Target, small ribosomal subunit protein eS24: MDIDIIEEDENPMLHRTDVRFEVVHDEATPSRLSVRDSLAATLNKDAEEVVIHKLDTKFGMRKTVGYAKVYDNPEYARDVEQDHMLERNKIVADGEEEAEEA

Starting antibody Fv: VH: EVQLVESGGGLVKPGGSLRLSCAASGFTFSKYVMHWVRQTPEKRLEWVATISPDGNKKYFPDSVKGRFTISRDNAKNSLYLQMNSLRAEDTAVYYCARLDPGYLSKGNDDSSVWGQGTTVTVSS VL: DIVMTQTPLSLSVTPGQPASISCKSSQRVQDFDGNYMLNWYLQKPGQSPQLLIYFASKRFSGVPDRFSGSGSGTDFTLKISRVEAEDVGVYYCMQLLRVPFTFGGGTKVEIK

Predicted starting complex, target first:
């Protein structure tokens, strides 16, 4: 899959950059975690610093528009994001050292 | 009780330098983004600088970029603003602040607090 | 930069009467979650600013319910349903969406 960054808005007050991006894909809509990992690689960030909030596939097209919050480090993501969003993105709480496959 | 206390203001000539300090107490200083905001004699509020909790990211508006530097010492619960090449338009009351709303930090902490301010006057 | 324009510049209110303050942004201040990244502050005479409203419409802890915020897009309003003597001061809106963070020019509220 190819990731195109459409817009980056840095928000220092929230320890993050808000990113709008587009995924061009040859097959079915990619998974949230697959997109997260590709976006993290594109931005040179750790996967736990990237929180995918929305993925929206355009009707009849092999394109998905996404919105992510990219934090300065994983601790900031855990401090700001609601628990259900952390779970969807496989970001474990500090002090829980259980690694799970995405 | 959450407190921020600014110091280091004074009268300085154009082109001069000044260092402001802010002492924090009543909260875990190292967890929070910190800001400097100034209030001009016309009572306009202007954001001046922001520093990340670990001190590694620093942000400035174009009006002060390259002239001002922000730093923090988390062991001393202290925030600093180094102001160089000062101009008349930098004359203001300078506030140290936490500007993040309480809902943006997990927990029950009150996260919006300003110091009392320290006055900087830049005049010939 | 997002320019924040407040009106009126000043407001003289009979105690117990309502007050309304407008804040307009030059660009939308909405994040991709739909949240309006707009705060309202009050600076009472001789004091530092204090937070009243965040996310355009949510009252901060301890703020009386006579204060309410509303608006969408680029047009925002702070209302005080019944102005009291302790409400005197200068009100500022602030956008928190994009660096540089910017404030409105302020609205001074006085009692007649």
């Amino acid at each position: 899959m190819d990731i195109d960054i459409i817009e980056e808005d840095e928000n220092p007050m929230l320890h993050r950059t808000d990113v709008r991006f587009e995924v061009v894909h040859d097959e079915a809509t990619p998974s949230r975690l697959s997109v997260r990992d590709s976006l993290a690689a594109t931005l040179n960030k750790d996967a736990e610093e990237v929180v995918i909030h929305k993925l929206d596939t355009k009707f009849g097209m092999r394109k998905t528009v996404g919105y992510a919050k990219v934090y300065d480090n994983p601790e900031y993501a855990r401090d700001v994001e609601q628990d259900h969003m952390l779970e969807r993105n496989k970001i474990v709480a500090d002090g829980e050292e259980e690694a799970e496959e995405a | 009780e959450v407190q921020l206390v600014e110091s280091g203001g004074g009268l300085v000539k154009p082109g001069g330098s000044l260092r402001l300090s802010c002492a924090a107490s009543g909260f875990t200083f190292s967890k929070y983004v910190m800001h400097w905001v100034r209030q001009t004699p016309e009572k306009r509020l202007e954001w001046v600088a922001t520093i990340s909790p670990d001190g590694n990211k620093k942000y400035f508006p174009d009006s002060v970029k390259g002239r001002f530097t922000i730093s923090r010492d988390n062991a001393k619960n202290s925030l600093y603003l180094q102001m160089n090449s000062l101009r008349a338009e930098d004359t203001a009351v300078y506030y140290c602040a936490r500007l993040d709303p309480g809902y943006l930090s997990k927990g029950n902490d009150d996260s919006s607090v300003w110091g009392q301010g320290t006055t900087v006057t830049v005049s010939s | 930069d997002i320019v924040m324009t407040q009106t009126p510049l000043s407001l003289s209110v009979t105690p117990g009467q309502p007050a309304s303050i407008s804040c307009k942004s030059s660009q939308r201040v909405q994040d991709f979650d739909g949240n309006y990244m707009l705060n309202w502050y009050l600076q009472k005479p001789g004091q530092s600013p204090q937070l009243l409203i965040y996310f355009a419409s949510k009252r901060f802890s301890g703020v009386p319910d006579r204060f309410s915020g509303s608006g969408s897009g680029t047009d925002f309003t702070l209302k005080i349903s019944r102005v009291e003597a302790e409400d005197v001061g200068v009100y500022y809106c602030m956008q928190l969406l994009r660096v540089p963070f910017t404030f409105g020019g302020g609205t001074k509220v006085e009692i007649k």

The site centred on the target's Pro12–Met13–Leu14 loop, with a strand surface (Asp18, His53, Tyr67, Lys69) and a partly helical stretch (Tyr76 to Asp83) also in contact. Binder residues are marked heavy or light and numbered sequentially along each chain; unmarked residues belong to the target. All structures and outcomes were predictions, with no affinity measurements behind them. Each step was made on the baseline, the best design up to that point, and compared with it.

Step 1, heavy Tyr59Asn with light Leu97Ile/Phe101Leu, ranked far worse. Heavy Tyr59 had hydrogen-bonded to Glu10 and rested against Pro12, light Phe101 had covered Pro12 and Met13, and light Leu97 had only grazed the target. The variant could not be placed reliably, so loss of aromatic packing on the loop was only a possible cause.

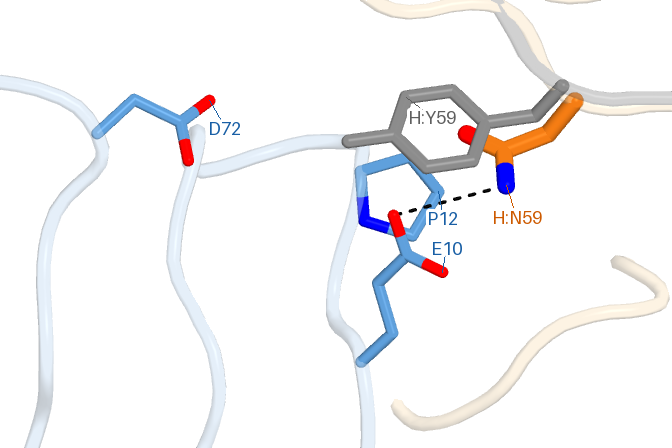
Heavy Tyr59Asn near Glu10 and Pro12, with the old side chain gray, the new one orange and target residues blue. Only one of the repeated predictions is pictured each time, with dashes for its possible hydrogen bonds; the text counts only contacts that most of the models share.

In step 2, heavy Pro101Ile with light Met37Phe, computed binding went up, and the pair entered the baseline. Light Met37 had only brushed Asn11 and Leu14, whereas the phenylalanine packed against Leu14, a suitably nonpolar partner. Heavy position 101 made no lasting contact in either form. Light Val99 also gained a backbone hydrogen bond with Glu10. Neither substitution could be credited alone.

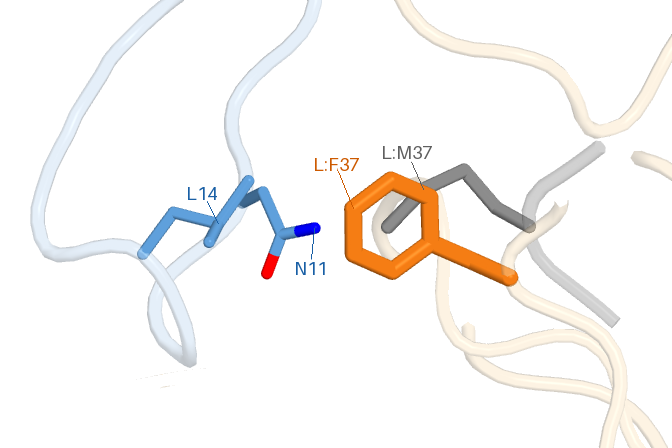
Light Met37Phe with Asn11 and Leu14.

Step 3, heavy Lys57Asp with light Asp33Leu, was predicted to be harmful. Heavy Lys57 had formed a salt bridge with Asp72, and the aspartate put two negative charges together instead. Light Leu33 still touched His53 and Lys69 but gave up a hydrogen bond to the first and a salt bridge to the second. Poorer charge matching probably explained the drop.

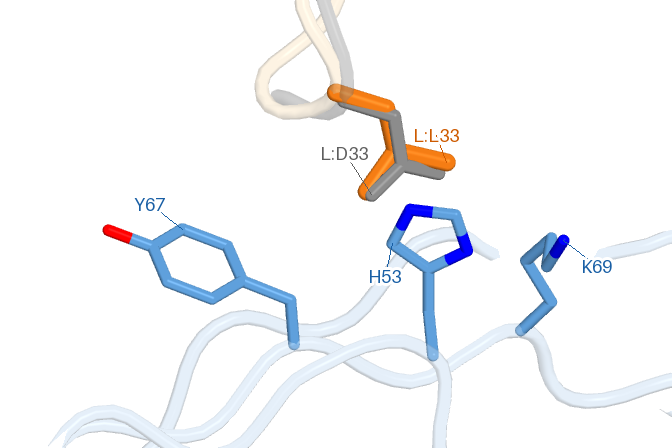
Light Asp33Leu near His53, Tyr67 and Lys69, with the old binder overlaid on the new pose.

Step 4, heavy Ser105Ile alone, was computed to be favorable and was kept. In CDR-H3, the serine had scarcely reached Asp79. The isoleucine packed against Val80, and neighbouring heavy Lys106 gained a backbone hydrogen bond with Asp79. The larger, nonpolar side chain plausibly steadied the loop against the helix.

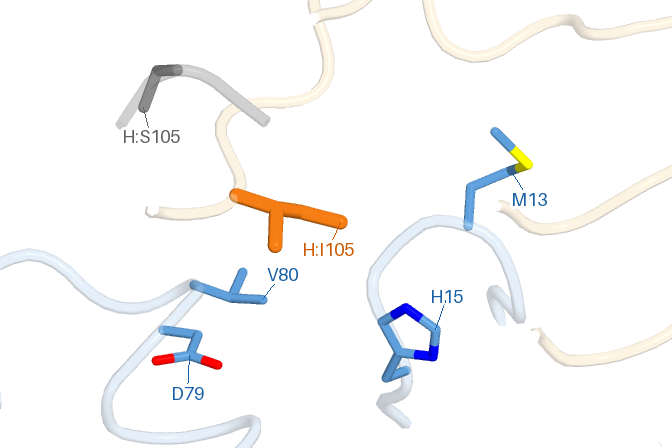
Heavy Ser105Ile near Asp79 and Val80, with the old binder overlaid on the new pose.

With light Phe32Ser/Arg98His/Val99Trp in step 5, computed binding went down sharply. Light Phe32 had lain across Asp18, Val19, His53 and Tyr67 to Lys69, a surface serine was too small to cover. Light His98 hydrogen-bonded to Asp9 but lacked the arginine's salt bridges with Glu7 and Asp9. Light Trp99 retained Pro12 and lost the backbone bond with Glu10. The pose also shifted, making the causes harder to separate.

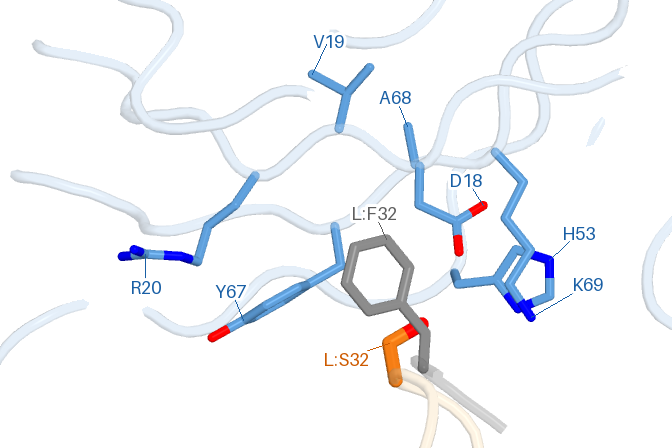
Light Phe32Ser with Asp18, His53, Tyr67 and Lys69.

Step 6, heavy Asp100Phe/Tyr103Leu/Leu104Phe, ranked better and became the baseline. The substituted residues' own contacts explained little: heavy positions 100 and 104 stayed marginal, and heavy Leu103 kept Leu14 but lost Met13. However, heavy Leu99 now reached Met13, and heavy Ile101 reached both Met13 and Leu14, suggesting that CDR-H3 had settled more closely around these nonpolar residues.

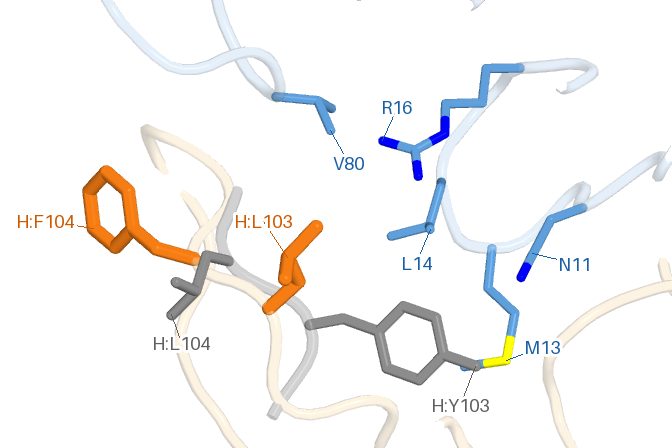
Heavy Tyr103Leu/Leu104Phe near Met13, Leu14 and Val80.

Step 7, light Leu97Ile/Phe101Tyr, was predicted to be harmless but no improvement, so the baseline stayed. Light position 97 bonded to Asn11 through its backbone with either side chain. Light Tyr101 added hydrogen bonds to Asn11 and the Met13 backbone, perhaps offset by its lost packing on Pro12 and the loss of light Arg28's salt bridges.

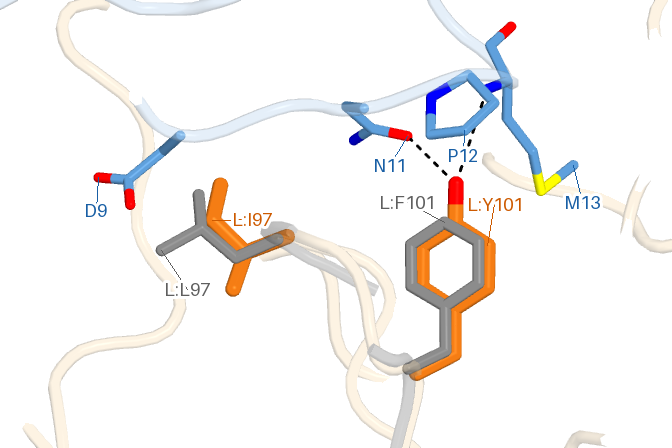
Light Leu97Ile/Phe101Tyr beside Asp9, Asn11, Pro12 and Met13.

Step 8 combined heavy Val33Ile with light Phe32Ser/Asp33Tyr and was computed to be strongly unfavorable. Heavy Ile33 added contact with His15, but light Ser32 again left the strand surface largely uncovered. Light Tyr33 traded the Lys69 salt bridge for hydrogen bonds to Lys69 and Glu81. The missing ring and charge were both plausible causes.

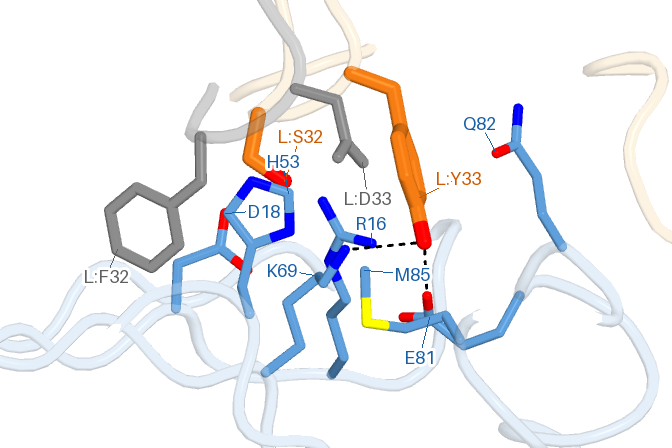
Light Phe32Ser/Asp33Tyr with His53, Lys69, Glu81 and Gln82.

Heavy Tyr59Met with light Arg28Lys/Arg98His, step 9, ranked far worse. Heavy Met59 held Pro12 but not Glu10. Light Arg28 had paired with Glu7 and Asp9, while lysine, despite its matching charge, found no stable partner. Light His98 reduced another Asp9 salt bridge to a hydrogen bond. Together they appeared to loosen the hold on this acidic strand.

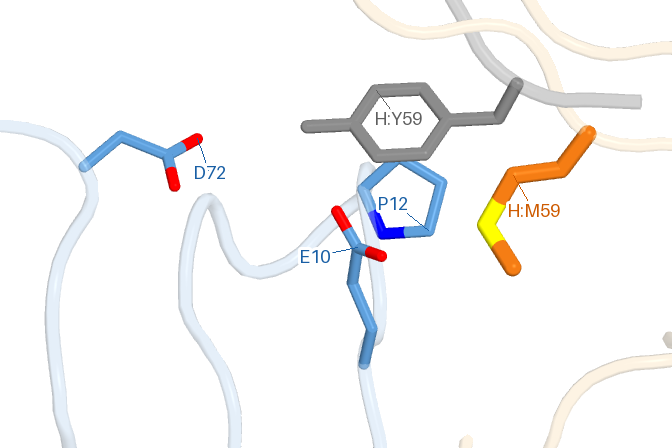
Heavy Tyr59Met near Glu10, Pro12 and Asp72.

Step 10 paired heavy Ile105Gly with light Phe32Trp, and computed binding went down. Glycine had no side chain to offer Val80, and heavy Lys106 lost its backbone bond with Asp79. Light Trp32 covered much the same surface as phenylalanine but lacked the backbone bond to His53, so either substitution could have contributed.

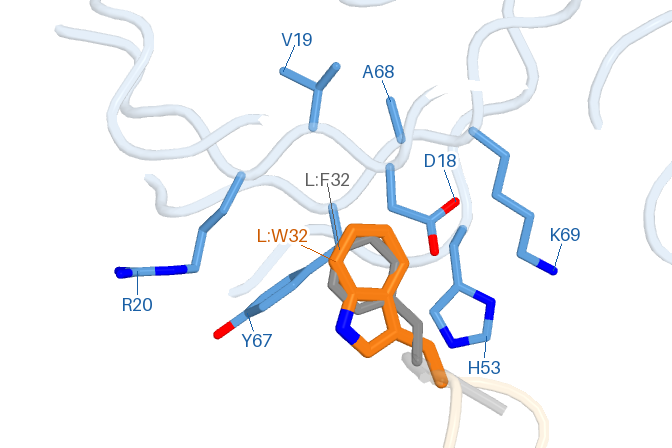
Light Phe32Trp with Asp18, His53, Tyr67 and Lys69.

Step 11, heavy Lys57Tyr/Ile105Phe with light Phe32Trp, was predicted to be very harmful. Heavy Tyr57 lost the Asp72 salt bridge, heavy Phe105 left Val80, and light Trp32 now packed only against Tyr67. Added bulk brought less contact at each position, suggesting that fit mattered more than size.

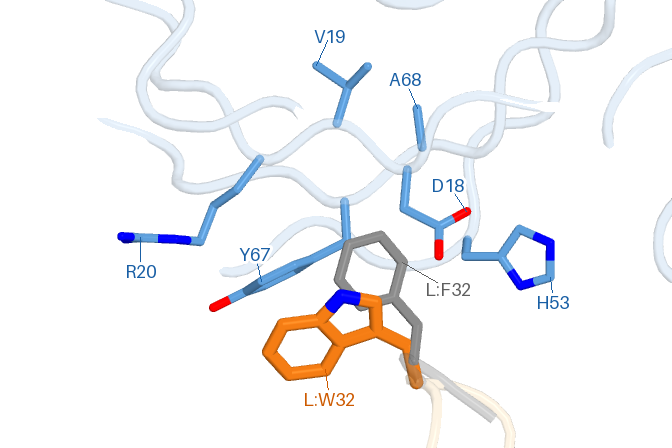
Light Phe32Trp near Val19, His53 and Tyr67.

In step 12, heavy Phe100Tyr with light Asp33Tyr/Leu96Pro ranked far worse. Heavy position 100 lost its faint contact with Met13. Light Tyr33 spread over the strands and hydrogen-bonded to Asp18 and Ala68, but forfeited the Lys69 salt bridge. Light Pro96 touched Met13 and lost the backbone bond to Asn11, possibly because proline constrained the loop. The new contacts apparently did not compensate.

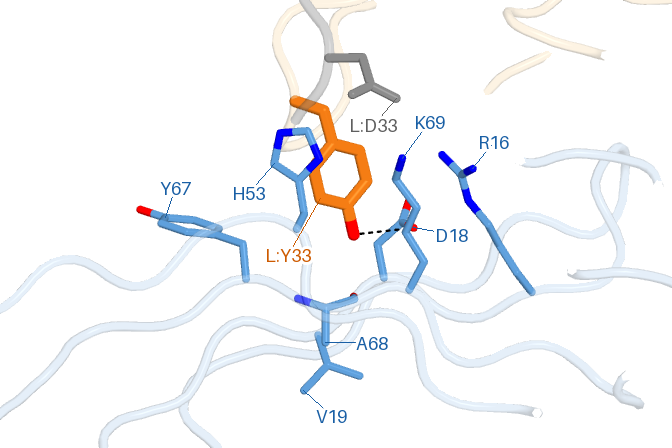
Light Asp33Tyr among Asp18, His53, Tyr67 and Lys69.

Step 13, light Asp33Glu/Phe101Tyr, left computed binding about level and was not carried forward. Light Glu33 preserved the negative charge and the Lys69 salt bridge, consistent with charge mattering more than length there. Light Tyr101 again exchanged Pro12 packing for hydrogen bonds to Asn11 and Met13.

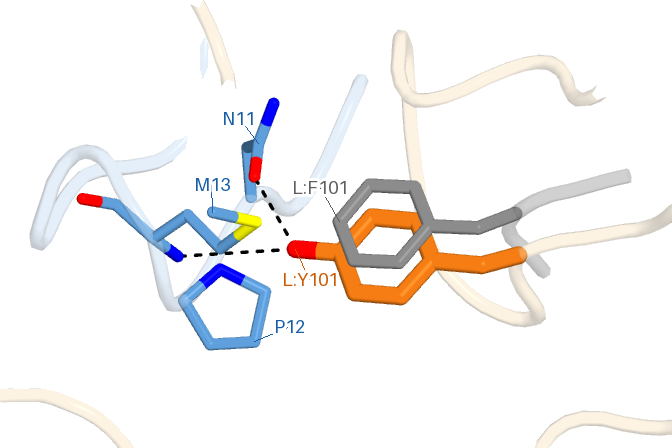
Light Phe101Tyr with Asn11, Pro12 and Met13.

Step 14, heavy Leu103Tyr alone, ranked about the same, and the baseline kept leucine. The restored tyrosine retained Leu14, reached Val80 and hydrogen-bonded to Arg16, while light Asp33 lost its bond to His53. This suggested that the gain in step 6 had owed more to the other two substitutions.

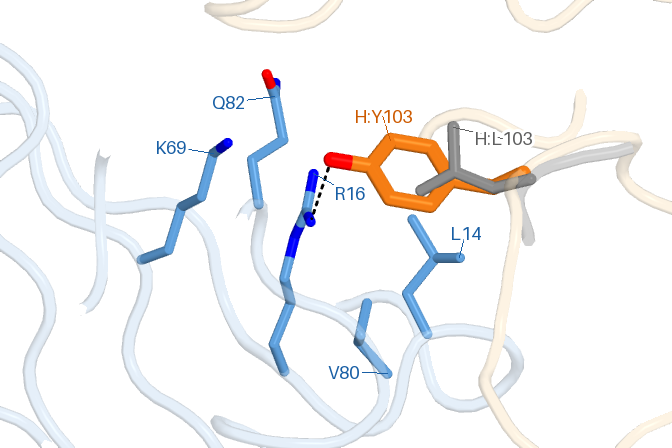
Heavy Leu103Tyr near Leu14, Arg16 and Val80.

Light Phe32Ile, on its own in step 15, was computed to be unfavorable. Isoleucine kept His53 and Tyr67 and touched Lys69, but no longer reached Asp18, Val19 or Ala68. Heavy Ile105 also came away from Val80. Hydrophobicity alone seemed insufficient on the strand surface, where a flat ring covered more.

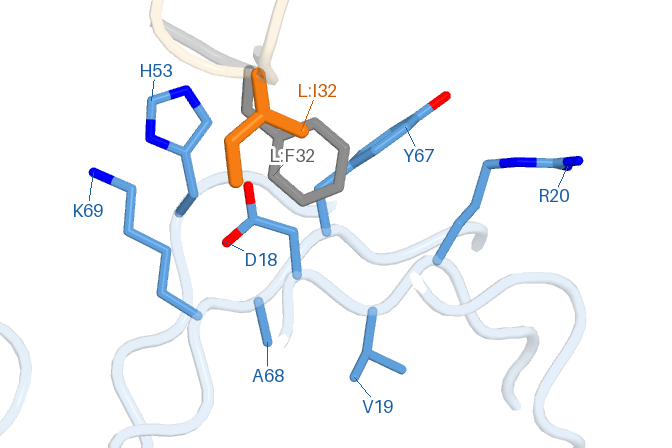
Light Phe32Ile with Asp18, Val19, His53 and Tyr67.

In step 16, heavy Ile105Val with light Asp31Leu/Leu97His sent computed binding far down. The shorter heavy Val105 missed Val80, and light Leu31 exchanged a salt bridge with Arg16 for contact with Leu14. Light His97 kept the backbone bond to Asn11, making the other two the likelier causes, though none was isolated.

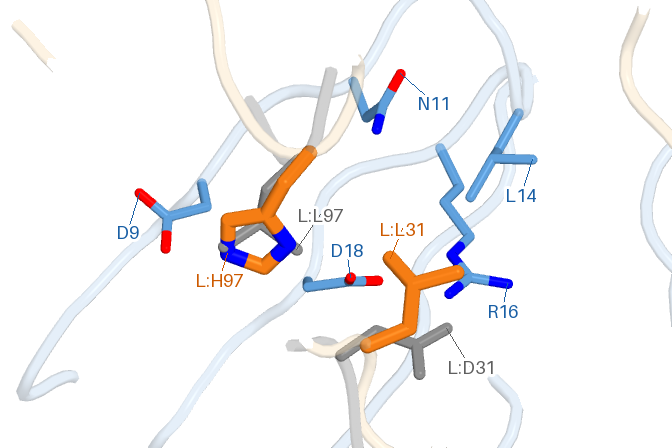
Light Asp31Leu/Leu97His near Asn11, Leu14 and Arg16.

The best design overall came from step 6 and ranked far better than the start. It carried heavy Asp100Phe/Pro101Ile/Tyr103Leu/Leu104Phe/Ser105Ile and light Met37Phe, and its interface was predicted with confidence.

Final sequence: VH: EVQLVESGGGLVKPGGSLRLSCAASGFTFSKYVMHWVRQTPEKRLEWVATISPDGNKKYFPDSVKGRFTISRDNAKNSLYLQMNSLRAEDTAVYYCARLFIGLFIKGNDDSSVWGQGTTVTVSS VL: DIVMTQTPLSLSVTPGQPASISCKSSQRVQDFDGNYFLNWYLQKPGQSPQLLIYFASKRFSGVPDRFSGSGSGTDFTLKISRVEAEDVGVYYCMQLLRVPFTFGGGTKVEIK

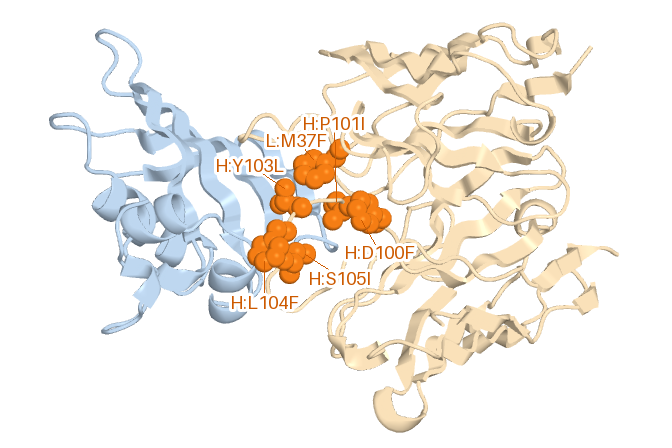
The final complex, with the target pale blue, the binder pale orange and side chains that differ from the start as orange spheres.

The predictions favored a nonpolar surround for Pro12, Met13 and Leu14, supplied by heavy Tyr59, Leu99 and Ile101 and by light Phe37 and Phe101. Tyrosine was tolerated at heavy 103 and light 101. The clearest preferences, each backed by a single substitution, were phenylalanine at light 32 on the strand surface and isoleucine at heavy 105 against Val80.

Around that core, combined substitutions pointed to complementary charges: arginines at light 28 and 98 for the Glu7–Asp9 patch, heavy Lys57 for Asp72, light Asp31 for Arg16, and aspartate or glutamate at light 33 for Lys69. The predictions disfavored designs that removed or reversed these charges, replaced heavy Tyr59, put proline at light 96, or used smaller or bulkier side chains at light 32 and heavy 105.